# Tuning a minibinder against a Brumimicrobium protein

The target was an organic solvent tolerance-like N-terminal domain-containing protein from Brumimicrobium, possibly represented by only one domain.

Target sequence: MKFLIYFIFAVSLNISYAQTKVYKGNSNSHFDILYTIKNNKVYRGSSTSFTNIAYTIAENKIYEGNSTSYTDVLYTVKGNHVYKGNSTSFTDILYTFDDQKIYKNDSKSFTDILFTRMKNKLFFGNSTQFTDCIISFNGEISMPVIAILIGPY

Starting 67-residue minibinder: MDEEEAREIIRKAPFYESKDGPFFSTYKVRFFRGKDKKGRESTYARVIYLVQDFKGRSLRVDTYRLS

Computed backbone of the complex, before any changes:
Amino acid sequence: MKFLIYFIFAVSLNISYAQTKVYKGNSNSHFDILYTIKNNKVYRGSSTSFTNIAYTIAENKIYEGNSTSYTDVLYTVKGNHVYKGNSTSFTDILYTFDDQKIYKNDSKSFTDILFTRMKNKLFFGNSTQFTDCIISFNGEISMPVIAILIGPY
Amino acid sequence: MDEEEAREIIRKAPFYESKDGPFFSTYKVRFFRGKDKKGRESTYARVIYLVQDFKGRSLRVDTYRLS
Repeated sequence: MKFLIYFIFAVSLNISYAQTKVYKGNSNSHFDILYTIKNNKVYRGSSTSFTNIAYTIAENKIYEGNSTSYTDVLYTVKGNHVYKGNSTSFTDILYTFDDQKIYKNDSKSFTDILFTRMKNKLFFGNSTQFTDCIISFNGEISMPVIAILIGPY
Repeated sequence: MDEEEAREIIRKAPFYESKDGPFFSTYKVRFFRGKDKKGRESTYARVIYLVQDFKGRSLRVDTYRLS
């Protein structure tokens, strides 16, 4: 029976290796890579070695390192908020986000706009000016993940 | 506030632990007017640092009240 061998070979040929690269500034240079996102892992730099895992994303939580232990939860995502730690208390809100903006804390005040997203670029403040681009992406990335890539933690 | 005064305030990185600690360099700075906790108009600096440590490079954002 050749179907099993054919299926394995066809599956391996059709598996797409999807990665998102996160670049410093308005760039697509390998030299400017800050993070690589592959599957549910965020790696520092361009390498997808296990030793480079900065975060694991599972369900609505973001864990430190290569972990899904509840003691390693750095952030919780619920609704349009990113919370500090394993919490959904409103006093633990670090960021508020929508499809276009990331805000400091539980706020939508103009002065609390940290970043503006337009397509594959993130801009500092309430701007889409070329010179305000602080990050570019080559691939898919959600707003809450973008928010945690730029400290304060 | 003039730029030199603002740069002095910003140069006080939010982190200093050891001689092997991360390096901070100022990547982007924006100044803006906003209200403080008491509702008074204040000048703020919001700064993006490029942070370099043994794990690599990352970005960090902080906000400072200047006045």

The site consisted of target strands and neighbouring loops and helices. Three binder strands covered a hydrophobic patch, including target Phe115, Phe124, Ile134 and Ile150, bordered by charged target residues such as Lys24, Arg44 and Asp132.

All structures and outcomes were computed, not measured in experiments. Each mutant was made from, and compared with, the best design so far, called the template.

## 1. K28I/K55Y/R57F

What K28I/K55Y/R57F did, basically, was reduce predicted binding sharply. In the template, binder Lys28 and Arg57 hydrogen-bonded to the target backbone at Thr131 and Phe31, respectively, while binder Lys55 lay against target Arg44. Isoleucine and phenylalanine side chains cannot donate such bonds, a possible cause. The mutant could not be placed reliably, so its own contacts remained unknown.

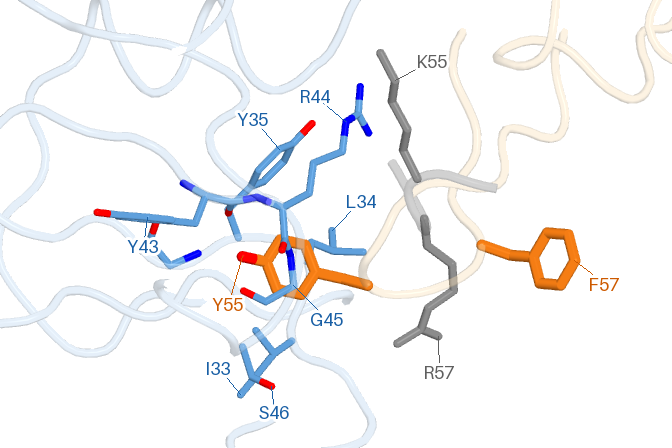
R57F and K55Y overlaid on the template's pose near target Leu34 and Arg44, with old side chains gray, new ones orange and target residues blue. Throughout, dashed lines are the polar contacts of just the one model drawn; the description keeps to bonds found in a majority of the models.

## 2. F32I/R46V/V61A

When introduced into this binder, F32I/R46V/V61A severely impaired modelled binding. Binder Phe32 had touched target Thr111, binder Arg46 had bonded to that residue's backbone, and binder Val61 had rested on target Phe115 and Ile150. Every replacement was smaller, perhaps leaving gaps, and no dependable pose emerged.

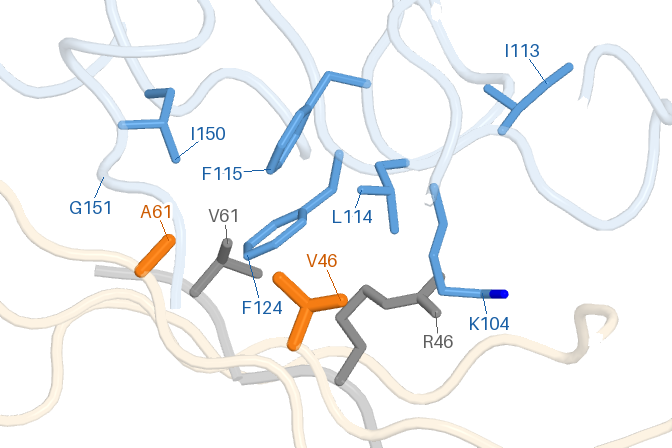
R46V and V61A near target Leu114, Phe115 and Ile150.

## 3. L50W/S58W/L59K

With L50W/S58W/L59K, the binder appeared in the model to bind far less tightly. Binder Leu50 had met target Lys24, and binder Ser58 had only grazed target Leu34 and Tyr35. The new lysine put a charge where binder Leu59 had nestled against target Leu34 and Ile150. That charge or the bulky tryptophans might explain why docking became uncertain.

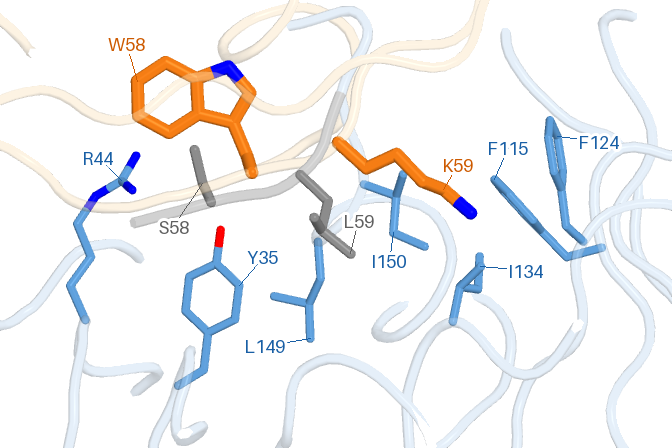
L59K and S58W overlaid on the template's pose near target Tyr35 and Ile150.

## 4. L50A

Once L50A was considered, binding was expected to fall far below the template's. Leu50, on the binder's second strand, had leaned on target Lys24, whose long carbon chain offers a nonpolar surface. Alanine was probably too short to reach it, although this modest contact hardly explained losing a credible pose altogether.

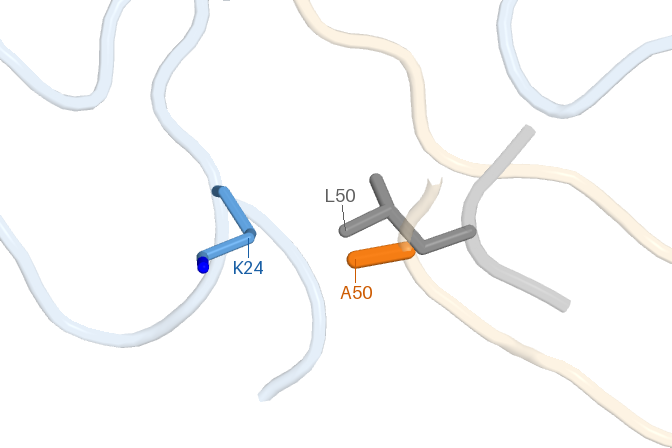
L50A beside target Lys24.

## 5. R46M/I48V/L50M

What R46M/I48V/L50M did was greatly weaken predicted binding. All three changes lay on the binder's second strand, where Ile48 had fitted against target Phe115, Phe124 and Ile134. Valine offered less bulk there, methionine at 46 lacked arginine's hydrogen-bond donors, and methionine at 50 lacked leucine's branching. With the complex unresolved, their effects could not be separated.

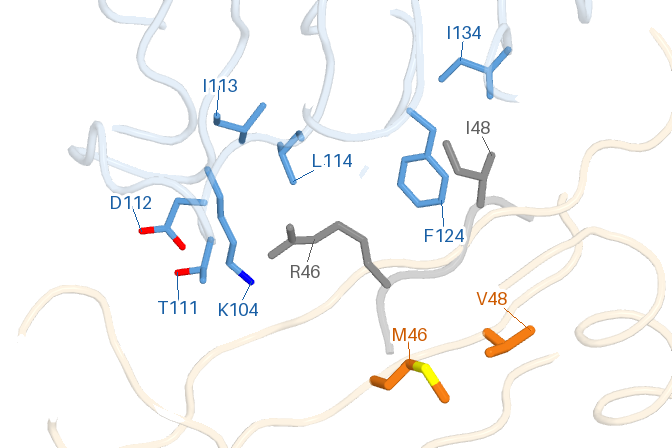
R46M and I48V overlaid on the template's pose near target Thr111, Phe124 and Ile134.

## 6. R46E

Introduced alone, R46E drastically impaired computed binding, leaving no trustworthy pose. Binder Arg46 had stretched across target Leu114 and Phe124 and hydrogen-bonded to the backbone of target Thr111. Glutamate, like the valine and methionine tried earlier, cannot donate to a backbone carbonyl, suggesting that this position needed both reach and a donor.

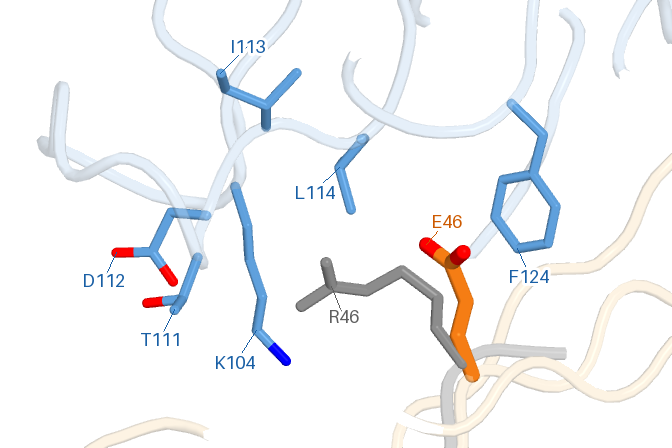
R46E overlaid on the template's pose near target Thr111, Leu114 and Phe124.

## 7. Y27L

With Y27L, the binder was predicted to bind less tightly, though the drop was milder than the preceding ones. Tyr27, on the binder's first strand, had spanned target Lys24 and Ile134. The mutant's position was uncertain, but leucine presumably could not replace the ring's broad, flat surface.

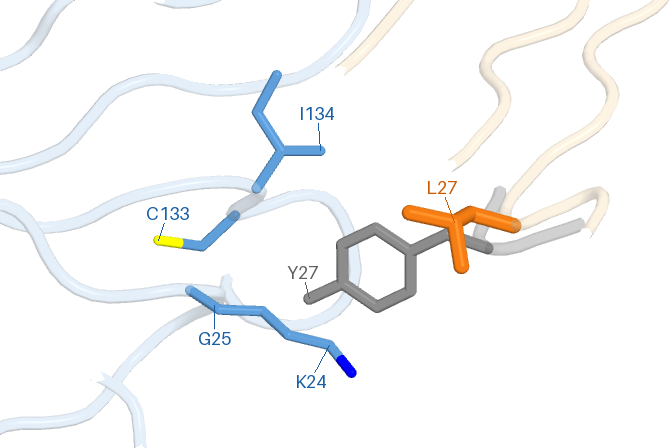
Y27L beside target Lys24 and Ile134.

## 8. I48F/L59T

For I48F/L59T, binding was expected to decrease steeply relative to the template. Binder Ile48 and Leu59 had both sat on the target's hydrophobic patch. Phenylalanine might have crowded target Phe115 and Phe124, while the smaller, polar threonine might have left target Leu34 and Ile150 poorly covered. No convincing arrangement was found.

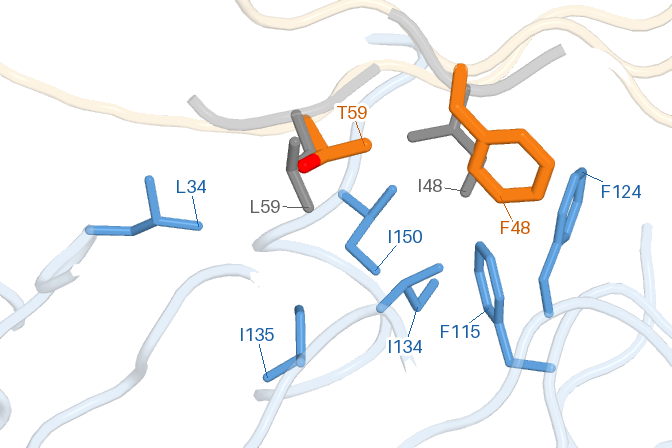
L59T and I48F overlaid on the template's pose near target Leu34, Phe115 and Phe124.

## 9. I48F

What I48F did by itself was cut predicted binding heavily, again without a reliable pose. This change was therefore damaging even with binder Leu59 intact. Because phenylalanine is also hydrophobic, the space against target Phe115, Phe124 and Ile134 probably selected for isoleucine's size and shape.

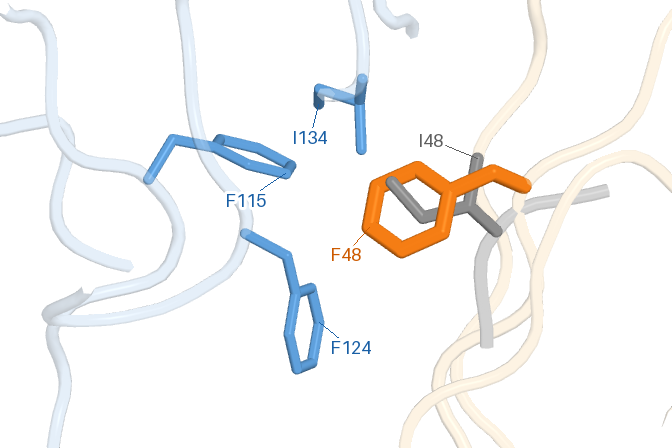
I48F among target Phe115, Phe124 and Ile134.

## 10. V61S/T63D

When introduced into the binder's third strand, V61S/T63D impaired modelled binding. Binder Ser61 hydrogen-bonded to the backbone of target Ile150 and touched target Pro152, but gave up valine's packing against target Phe115. Binder Asp63 formed a salt bridge with target Lys104, which threonine had only brushed. Despite some gains elsewhere, binder Phe32 and Arg46 lost their contacts with target Thr111. The new polar bonds apparently did not repay the losses.

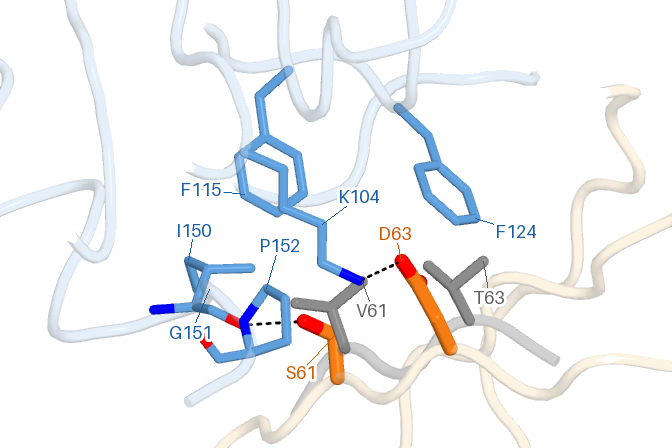
V61S and T63D near target Lys104, Phe115 and Ile150.

## 11. V61N

With V61N, the binder appeared in the model to bind more tightly. Unlike serine, binder Asn61 kept the contact with target Phe115. It added hydrogen bonds to target Tyr95 and the backbone of target Ile150 and Gly151, while its main chain paired with target Gly151 and Tyr153. Asparagine probably suited a spot offering both packing and polar partners. This mutant became the template.

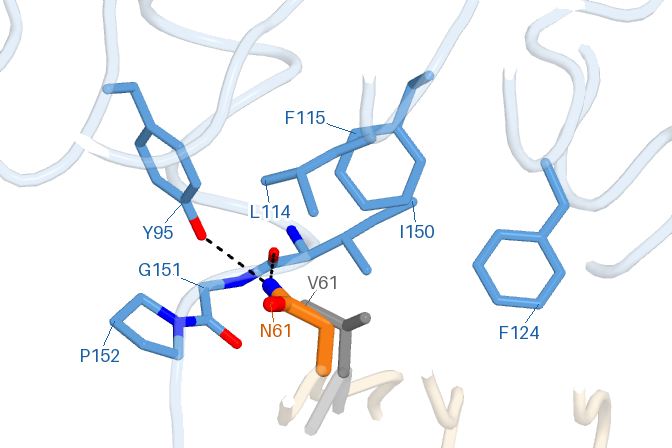
V61N near target Tyr95, Phe115 and Gly151.

## 12. F24H/I48K

Once F24H/I48K was considered, binding was expected to drop far below the new template's. Binder Phe24 had rested on target Tyr153, and histidine offered a smaller, more polar ring. Lysine at binder position 48 brought a charge toward target Phe115 and Phe124, which would likely be costly to bury. The mutant had no well-defined pose to confirm either explanation.

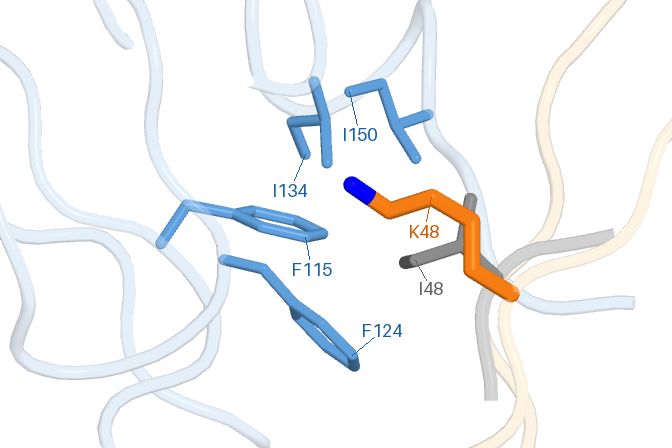
I48K overlaid on the template's pose near target Phe115 and Phe124.

## 13. P14L/K28I

What P14L/K28I did was lower predicted binding substantially, leaving the docking in doubt. Pro14, in the binder's helix, had only skimmed target Tyr153. Binder Lys28 had lain along target Phe124 and Ile134 while bonding to the backbone of target Thr131. Both mutants containing K28I fared badly, consistent with that bond mattering, but neither isolated the change.

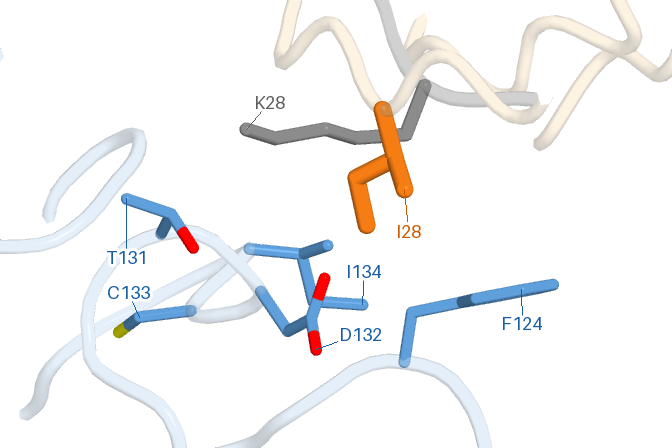
K28I near target Phe124, Thr131 and Ile134.

## 14. R57Q/N61W

When introduced together, R57Q/N61W improved computed binding. Binder Trp61 kept the hydrogen bonds to target Tyr95 and Ile150 and the main-chain pairing. Its large ring system extended the packing from target Phe115 to target Tyr95, Lys104, Leu114, Ile150 and Pro152.

Binder Gln57 retained arginine's bond to the target backbone at Phe31 and traded the one at target Ile33 for a bond to target Lys24. Elsewhere, binder Asp53 gained a salt bridge with target Arg44. Either change could have helped, and both entered the template.

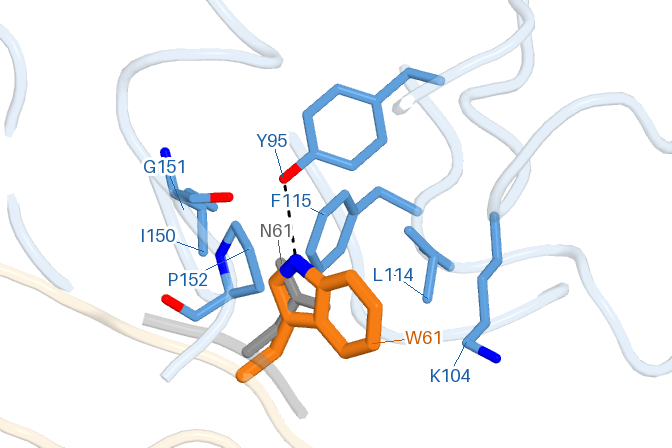
N61W among target Tyr95, Lys104, Leu114, Phe115 and Pro152.

## 15. F32L/Q57L/L59A

With F32L/Q57L/L59A, the binder was predicted to bind much less tightly. Leucine could not reproduce binder Gln57's hydrogen bonds to target Lys24 and Phe31. The other changes shrank binder Phe32, beside target Thr111, and binder Leu59, now against target Leu34 and Ile135. Any of these might have contributed, and the mutant's placement was unreliable.

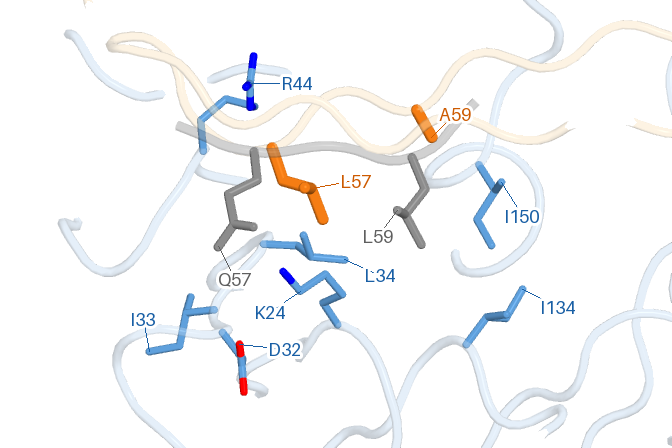
Q57L and L59A overlaid on the template's pose near target Lys24 and Leu34.

## 16. P22V/R60K/D62R

For P22V/R60K/D62R, binding was expected to increase relative to the template. Binder loop position 22 made no lasting target contact before or after. Binder Lys60 kept arginine's contacts with target Gly151 and Tyr153 but lost target Pro152, and binder Arg62 lay against target Tyr153 as aspartate had. Binder Glu17 gained a hydrogen bond to that tyrosine. These small shifts did not clearly explain the improvement. All three changes were carried forward.

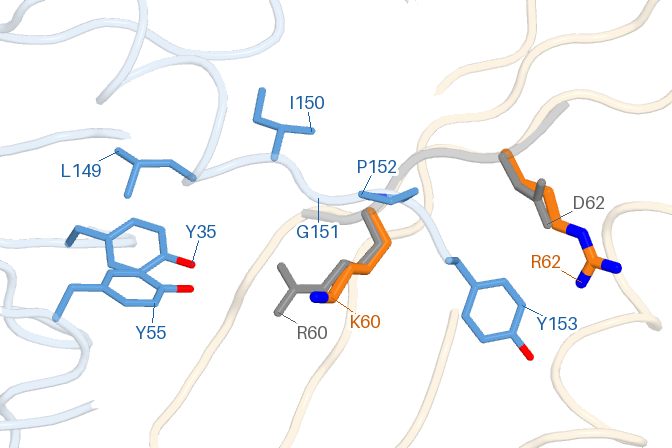
R60K and D62R near target Gly151, Pro152 and Tyr153.

## 17. I9A/W61N

What I9A/W61N did, basically, was reduce predicted binding. Binder Asn61 preserved the hydrogen bonding but, of tryptophan's broad packing, kept only target Phe115. Binder Pro14 and Glu17 also lost touch with target Tyr153, and binder Leu50 with target Lys24. This supported tryptophan's value, although I9A, in the helix and without persistent target contact, might have disturbed the binder's fold.

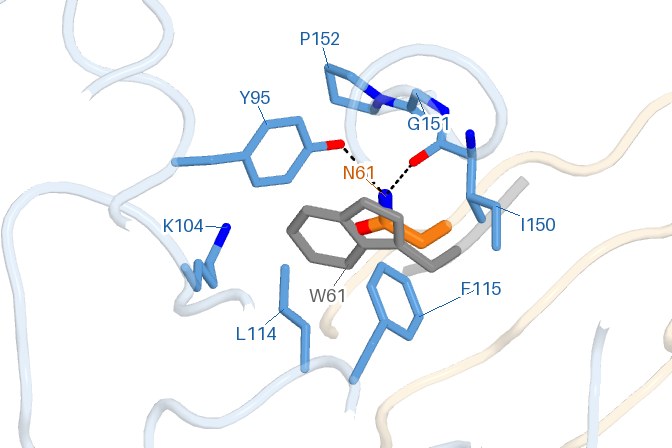
W61N near target Tyr95, Leu114 and Phe115.

## What the target wanted

The best design was mutant 16, carrying P22V/R57Q/R60K/V61W/D62R relative to the start. Its interface was modelled with confidence, and its predicted binding was far better than the starting design's.

Final sequence: MDEEEAREIIRKAPFYESKDGVFFSTYKVRFFRGKDKKGRESTYARVIYLVQDFKGQSLKWRTYRLS

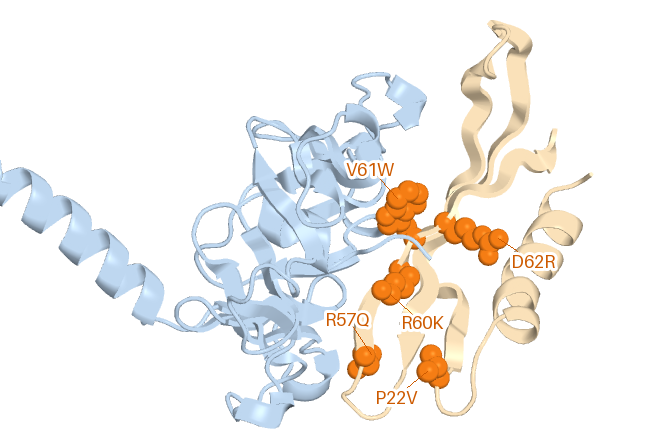
The final complex, with the target pale blue, the binder pale orange and side chains differing from the start as orange spheres.

The predictions favored a closely fitted hydrophobic centre: binder Ile48 against target Phe115 and Phe124, flanked by binder Leu50 and aromatic Tyr27 at target Lys24. Binder Arg46 supplied a long hydrogen-bond donor for the backbone of target Thr111. Binder position 61 did best with a side chain that could both pack against target Phe115 and hydrogen-bond to target Tyr95, as asparagine and, more extensively, tryptophan did.

Less certain evidence, from combined changes, favored donors at binder positions 28 and 57, leucine at 59, phenylalanine at 32, and binder Phe24, Lys60 and Arg62 around target Tyr153. The predictions argued against reshaping or charging the hydrophobic centre, removing donors that reached the target backbone, and gaining polar bonds at the expense of packing.